The target was a DUF736 domain-containing protein from Rhizobium.

Target sequence: MTTIGKFKKSNNNAFSGGIFTVELQSSDVHIIPFSTPVSANAPSHRVIVGGVEIGVAWTRLAPKDGHYLRLDLDEPSFAAPIYADLFKDQIGEGFTLVLARGATPQGGG

Starting nanobody, numbered sequentially along the chain: QVQLVESGGGLVQAGGSLRLSCAASGFTFSSHNMAWYRQAPGKEREWVAAIFGRTGRTKYADSVKGRFTISRDNAKNTVYLQMNSLKPEDTAVYYCYVSIGEEYWGQGTQVTVSA

The two are predicted to dock like this:
């Protein structure tokens, strides 16, 4: 499991934090829910880096651990899209973003 | 002021094709991701396709993959949705979308696919 970021959750189901990889280094990352209700198969959040939307996230349910977010991020400096999962930390109030290996994004949450 | 205006909807028989357009203004079009959503009566708004503004990469919902193609023309500030092999379940109001700090949606264009 490769940790690429840390986040905190706000009262409005948004997340703020940073992503730190060779291809993306930013402390100004926001994961913001859509304000309009969307279907379970639609992205649930937008991913904003430095004021620019570079991706989306789906809410998914892990059988054992409950809900998490699957992020699909892409921008010209990347060699390939970045897929990552945002999990609640076991201890504390934080969230950890981990690189998703070999995964392809799936529609739906 | 950001504006998104969809057009190209209509009535078409199953198996047919339509091309939707979304004319955009009031922002730097070429640097922003654009998307199409749809909403059928009695259902929540469903994501259909997206095109990344900075890379041009496209992404599709499973229900439309292989049948729909999203594209953009930066000279005309327009995003397109080419819809082929249409099915009755594609019947919906189709919305153009952009996020520029806030969410912006077009007025929608009706697509009706008859059996």
């Amino acid at each position: 499991m490769t940790t690429i970021g840390k986040f905190k959750k706000s009262n409005n189901n948004a997340f703020s934090g940073g992503i730190f990889t060779v291809e993306l280094q930013s402390s100004d990352v926001h994961i913001i829910p859509f304000s309009t209700p969307v279907s379970a198969n639609a992205p649930s959040h937008r991913v904003i880096v430095g004021g620019v939307e570079i991706g989306v996230a789906w809410t998914r349910l892990a059988p054992k651990d409950g809900h998490y977010l699957r992020l699909d991020l892409d921008e010209p400096s990347f060699a390939a899209p970045i897929y990552a999962d945002l999990f609640k930390d076991q201890i504390g109030e934080g969230f950890t973003l981990v690189l998703a290996r070999g995964a392809t994004p799936q529609g739906g949450g | 002021q950001v504006q998104l205006v969809e057009s190209g909807g209509g009535l078409v028989q199953a198996g047919g094709s339509l091309r939707l357009s979304c004319a955009a203004s009031g922002f730097t079009f070429s640097s922003h991701n654009m998307a199409w959503y749809r909403q059928a009566p009695g259902k929540e708004r469903e994501w259909v396709a997206a095109i990344f503004g900075r890379t041009g990469r496209t992404k599709y919902a499973d229900s439309v993959k292989g049948r729909f193609t999203i594209s953009r023309d930066n000279a005309k500030n327009t995003v397109y949705l080419q819809m082929n092999s249409l099915k009755p379940e594609d019947t919906a109001v189709y919305y153009c979308y952009v996020s520029i700090g806030e969410e912006y949606w077009g007025q929608g264009t009706q697509v009706t696919v008859s059996a």

All structures and effects described here came from a structural model and remain predictions, unverified by measurement.

The first variant carried Ser99Asp in CDR3 of the nanobody, and its predicted binding was essentially unchanged. Ser99 had formed a hydrogen bond with Arg46, on a strand of the target, and aspartate replaced this with a salt bridge. Elsewhere, binder Phe52 and Arg54 gained contacts with target Gly55 and Val52, respectively, while framework Arg45 lost its backbone hydrogen bond to target Ser39. These changes may have offset one another, and the starting design remained the current lead.

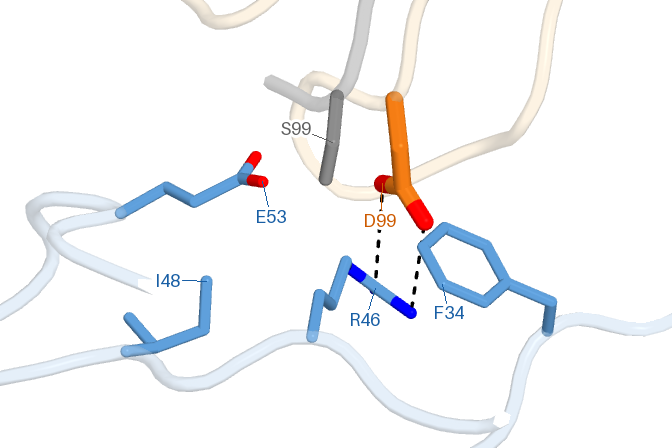
Ser99Asp near target Phe34, Arg46 and Glu53, with the old side chain in gray, the new one in orange and target residues in blue. Here and below, any dashes link polar atoms that lie close in one sampled model; the text counts only contacts that most of the models share.

The CDR3 substitutions Tyr97Leu, Ser99Asn and Glu103Leu were together expected to reduce affinity. In the current lead, Tyr97 rested against target Phe34, while Glu103 touched the same ring, hydrogen-bonded to the side chain and backbone of Ser35, and paired with Arg46. Leucine could supply neither the aromatic face of tyrosine nor the polar bonds of glutamate. The variant could not be placed reliably on the target, so its new contacts were unknown, and it was discarded.

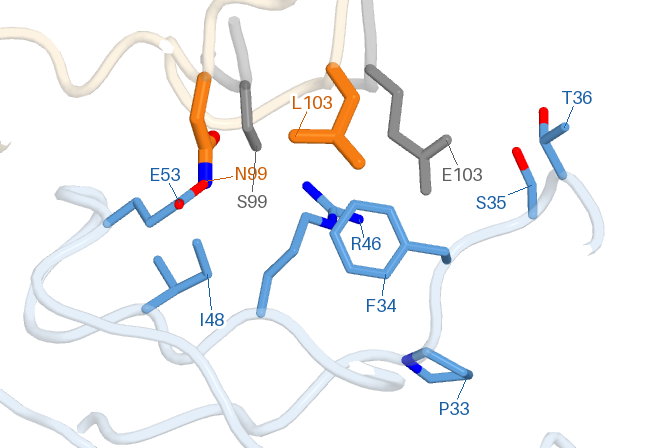
Glu103Leu and Ser99Asn, laid onto the earlier design's pose, near target Phe34, Ser35 and Arg46.

A variant with Phe52Leu, Arg57Asn and Lys59Asn in CDR2 was expected to be a weaker binder. All of these positions had faced an acidic strand of the target. Phe52 lay against Asp74, Arg57 formed salt bridges with Asp72 and Asp74, and Lys59 paired with Asp72 while lying along Trp58. The shorter replacements may have failed to reach these partners, although the model offered no dependable complex in which to check.

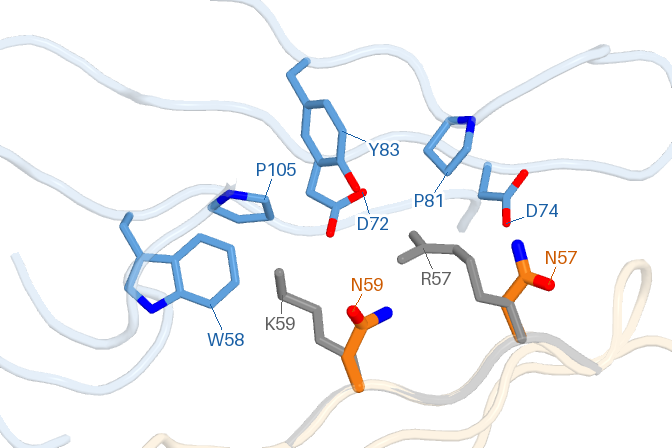
Lys59Asn and Arg57Asn, laid onto the earlier design's pose, near target Trp58, Asp72 and Asp74.

Combining Ser31Arg in CDR1 with Lys59Gly was computed to be unfavorable. Ser31 had only grazed target Val52, whereas Lys59 had offered both a hydrocarbon stem to Trp58 and a charged tip to Asp72. Glycine removed both features, a plausible cause of the decline. The binding geometry was uncertain, however, and the bulky new arginine could also have contributed.

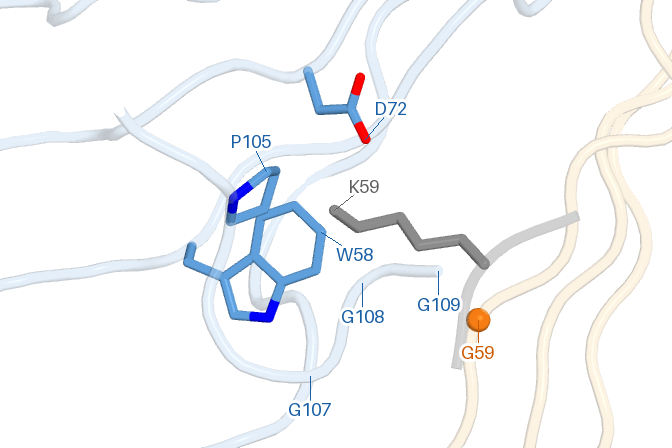
Lys59Gly near target Trp58 and Asp72.

With Phe52Leu, Ser99Val and Glu103Leu, predicted binding was weaker than for the current lead. Valine and leucine could not reproduce the polar bonds that Ser99 and Glu103 had made to target Arg46 and Ser35, and the ring beside target Asp74 was also gone. No reliable arrangement emerged, but the result suggested that hydrophobic side chains were a poor match for this polar patch.

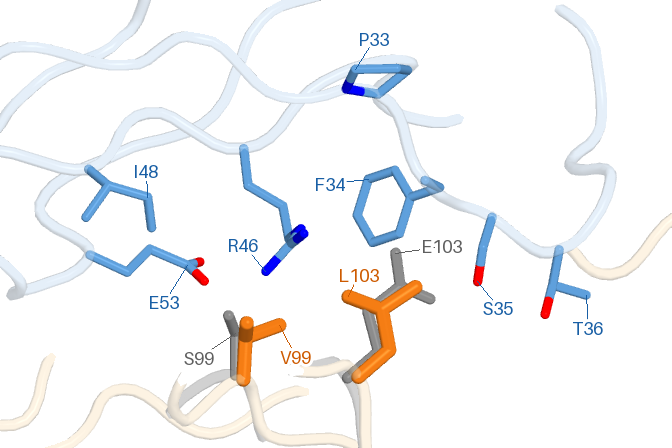
Glu103Leu and Ser99Val, laid onto the earlier design's pose, near target Phe34, Ser35 and Arg46.

The single substitution Arg57Val was expected to reduce affinity. Arginine had reached target Asp72 and Asp74 and also touched Pro81. The model could not position the variant with confidence, but a short, nonpolar valine would probably have left those carboxylates without a partner at this position. The starting design was still the current lead.

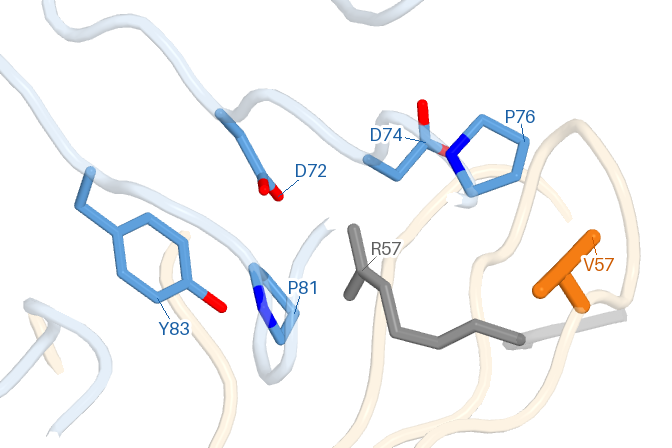
Arg57Val near target Asp72, Asp74 and Pro81.

The variant bearing Ser31Ile, Tyr97Phe and Ile100Ser was superior by the score. Phe97 kept the contact with target Phe34, indicating that the tyrosine hydroxyl was dispensable for it. Ile31 had no persistent partner, and Ser100, at a position previously out of steady contact, just brushed target Arg46. Framework Trp47 gained packing and a backbone hydrogen bond with target Asn41, and binder Arg54 met target Val52, while Glu103 lost its salt bridge to target Arg46. These shifts did not trace the gain to any one substitution. All three were carried forward in the new current lead.

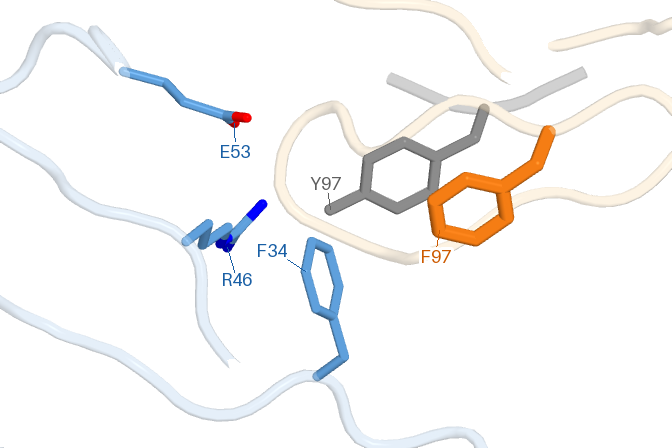
Tyr97Phe near target Phe34, Arg46 and Glu53.

Introducing Asn33Met and Thr55Ser with the reversion Phe97Tyr gave weaker predicted binding. Asn33 in CDR1 had hydrogen-bonded to target Glu53, a role methionine could not fill. Thr55 in CDR2 had hydrogen-bonded to target Asp74 and nestled against Asp74, Glu75 and Pro76. Serine kept the hydroxyl but lacked the methyl group that may have supported this fit. With no trustworthy model of the complex, these effects could not be separated from that of the reversion.

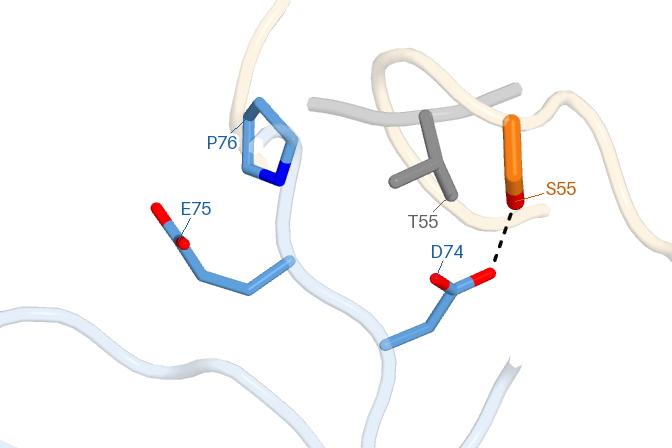
Thr55Ser near target Asp74, Glu75 and Pro76.

On its own, Thr55Asn was computed to be strongly unfavorable, and the variant had no well-defined placement. Asparagine can form hydrogen bonds, but its planar amide extends farther than the threonine hydroxyl, and it lacks the branch near the backbone. The target surface from Asp74 to Pro76 therefore seemed to favor the compact shape of threonine as well as its polarity.

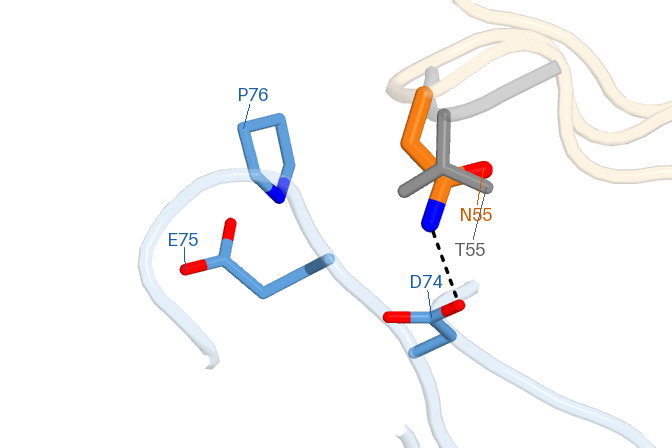
Thr55Asn near target Asp74, Glu75 and Pro76.

Pairing Thr55Asn with Glu103Leu produced a variant expected to be a much weaker binder. In the current lead, Glu103 hydrogen-bonded to the side chains and backbone of target Ser35 and Thr36, which a leucine side chain could not do. The complex was again poorly defined. Because Thr55Asn alone had caused a large decline, this result said little about the separate cost of Glu103Leu.

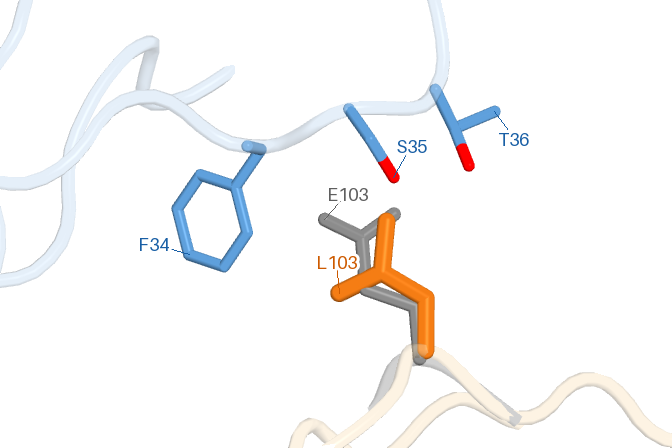
Glu103Leu, laid onto the earlier design's pose, near target Phe34, Ser35 and Thr36.

Lys59Asn and Glu103Asn together were expected to reduce affinity sharply. Both kept a polar side chain but shortened it and removed its charge. Lys59 had needed to extend past target Trp58 to Asp72, and Glu103 to the loop bearing Ser35 and Thr36. Although the new contacts could not be established, polarity alone appeared insufficient at one or both positions.

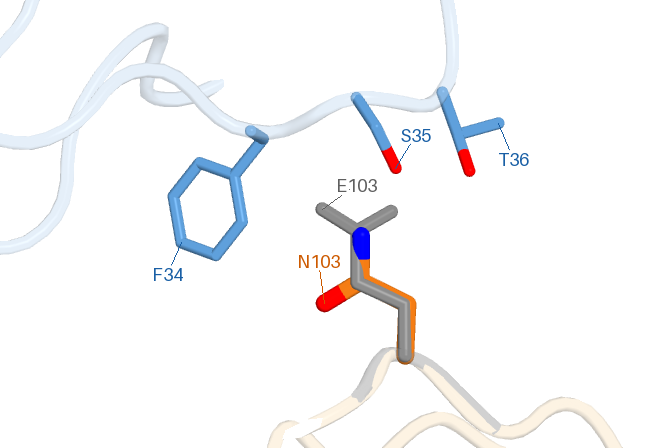
Glu103Asn, laid onto the earlier design's pose, near target Phe34, Ser35 and Thr36.

The combination of Thr55Asn, Arg57Phe and Glu103Pro was far inferior by the score. Phenylalanine could not replace the bonds from Arg57 to target Asp72 and Asp74, or its hydrogen bond to Tyr83 in the current lead. Proline removed the carboxylate facing the target's Ser35 loop and may have distorted CDR3. No convincing complex was obtained, and Thr55Asn could have accounted for the decline by itself.

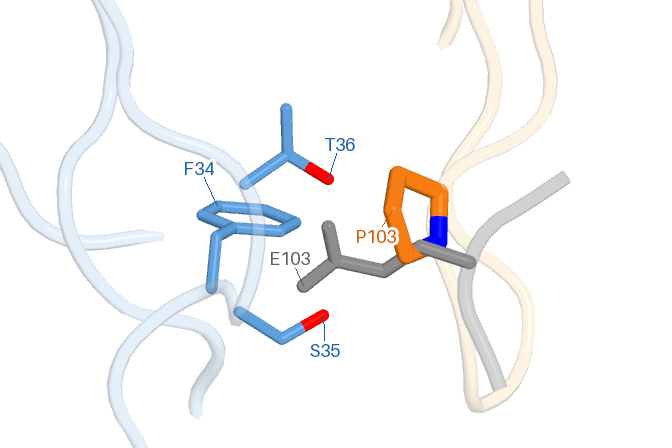
Glu103Pro near target Phe34, Ser35 and Thr36.

His32Phe in CDR1 and Gly53Ile in CDR2 were together expected to enhance affinity. His32 had made no lasting contact, whereas Phe32 settled against Val52 and Glu53 on a target strand, plausibly burying nonpolar surface. Binder position 53 had no steady contact before or after, so any contribution from isoleucine was probably indirect. Target Glu53 exchanged its hydrogen bond with binder Asn33 for one with Ser99. Binder Phe52 lost contact with target Asp74, and Glu103 lost its bond to the backbone of target Thr36. The substitutions were not tested separately, and both entered the current lead.

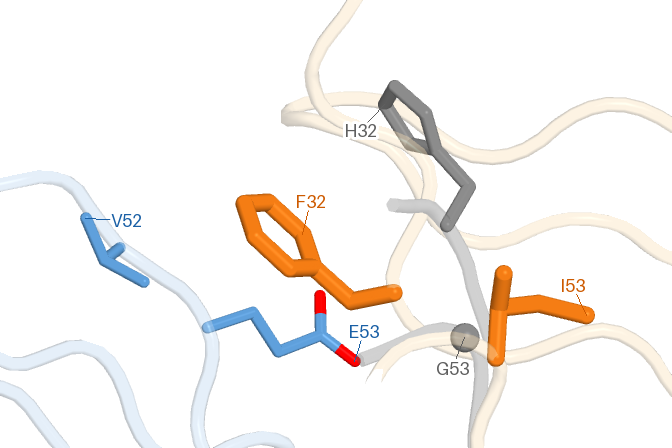
His32Phe and Gly53Ile near target Val52 and Glu53.

In this background, Arg57Met made predicted binding much weaker. Methionine preserved much of the length and flexibility of arginine but lacked a group able to donate hydrogen bonds to target Asp72, Asp74 or Tyr83. As with valine, the model found no secure placement, suggesting that nonpolar bulk was not enough at this site.

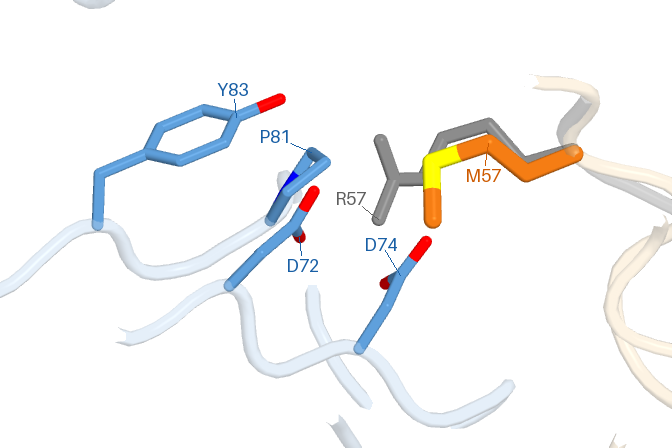
Arg57Met, laid onto the earlier design's pose, near target Asp72, Asp74, Pro81 and Tyr83.

The variant with Arg54Glu and Glu103Gln was computed to be highly unfavorable. Arg54 in CDR2 had formed a salt bridge with target Glu75 and leaned on Pro76, so the charge reversal probably introduced repulsion. Glutamine kept the length of Glu103 but may have been a poorer hydrogen-bond acceptor for target Ser35. The complex was too uncertain to apportion the loss.

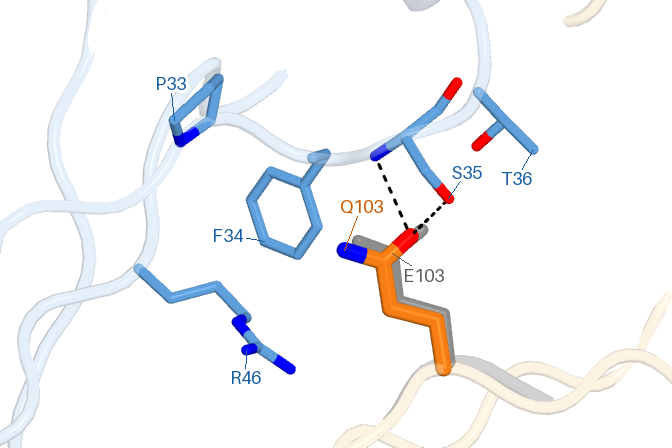
Glu103Gln near target Phe34, Ser35 and Arg46.

Arg54Ser with Arg57Ser was expected to give a far weaker binder. These arginines had between them engaged target Asp72, Asp74 and Glu75 and covered Pro76 and Pro81. Serines were probably too short to maintain either the polar bonds or the packing, and the variant could not be positioned reliably.

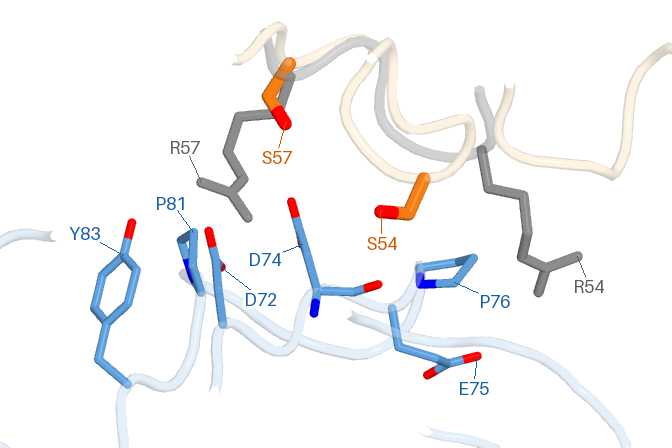
Arg54Ser and Arg57Ser near target Asp72, Asp74, Glu75, Pro76 and Pro81.

Predicted binding was also much weaker with Arg57Gly and Gly101Phe. The first removed the entire side chain facing the target aspartates. The second added a large ring in CDR3, where the backbone of Gly101 had hydrogen-bonded to target Arg46, and may have crowded that contact or altered the loop. The model gave no clear arrangement to distinguish these explanations, and the current lead was kept.

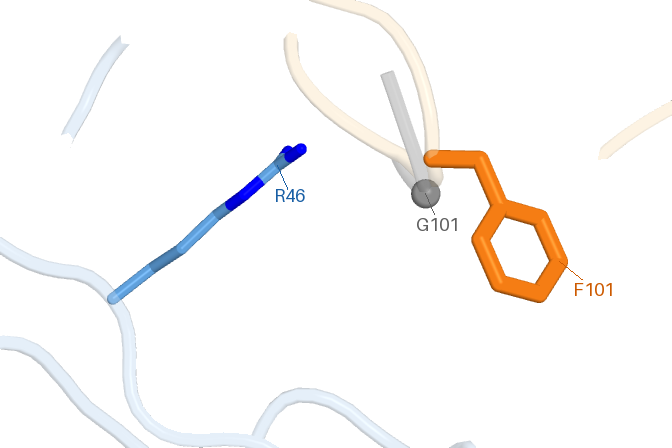
Gly101Phe, laid onto the earlier design's pose, near target Arg46.

The single substitution Arg57His was expected to enhance affinity. The salt bridges to target Asp72 and Asp74 and the hydrogen bond to Tyr83 disappeared, but histidine hydrogen-bonded to Asp72 and fitted against Asp72, Asp74 and Pro81. Binder Phe52 gained contacts with target Gly55 and Asp74, and framework Trp47 with target Trp58. The compact ring may have allowed closer seating while still providing the polar partner that valine and methionine lacked. Salt bridges thus appeared unnecessary at this position, and the variant became the current lead.

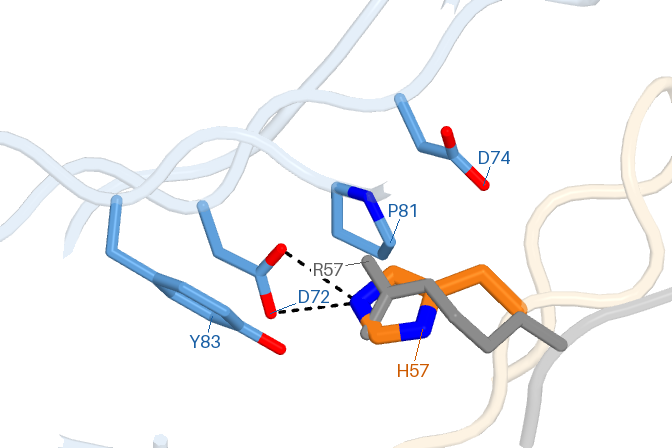
Arg57His near target Asp72, Asp74, Pro81 and Tyr83.

This was the best design overall, carrying Ser31Ile, His32Phe, Gly53Ile, Arg57His, Tyr97Phe and Ile100Ser. Its predicted binding was much stronger than that of the starting nanobody, although the modelled interface was only moderately certain.

Final sequence: QVQLVESGGGLVQAGGSLRLSCAASGFTFSIFNMAWYRQAPGKEREWVAAIFIRTGHTKYADSVKGRFTISRDNAKNTVYLQMNSLKPEDTAVYYCFVSSGEEYWGQGTQVTVSA

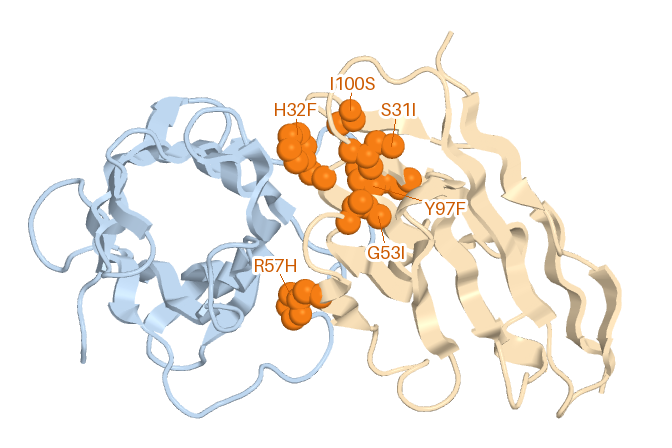
The whole final complex, with the target in pale blue, the binder in pale orange and side chains that differ from the start as orange spheres.

The predictions favored a CDR2 that met the target's acidic stretch with well-fitted hydrogen-bond donors. The clearest evidence, from single substitutions, supported Thr55 against target Asp74 to Pro76 and His57 against Asp72, Asp74 and Pro81. Combined variants suggested keeping the long, basic Arg54 beside target Glu75 and Lys59 along Trp58 and Asp72. In CDR3, the preferred design placed a small polar residue at 99 and glycine at 101 near target Arg46, with Glu103 bonding to Ser35 and Arg46.

Aromatic side chains supplied packing around these polar contacts: binder Phe32 on target Val52 and Glu53, Phe52 on Gly55, Val56 and Asp74, and Phe97 on Phe34. Framework Tyr37, Arg45, Trp47 and Trp105 also touched the target but were never varied. The predictions argued against asparagine at binder position 55 and nonpolar side chains at 57 and, less decisively, against shortening Lys59, making position 54 acidic or removing the carboxylate of Glu103.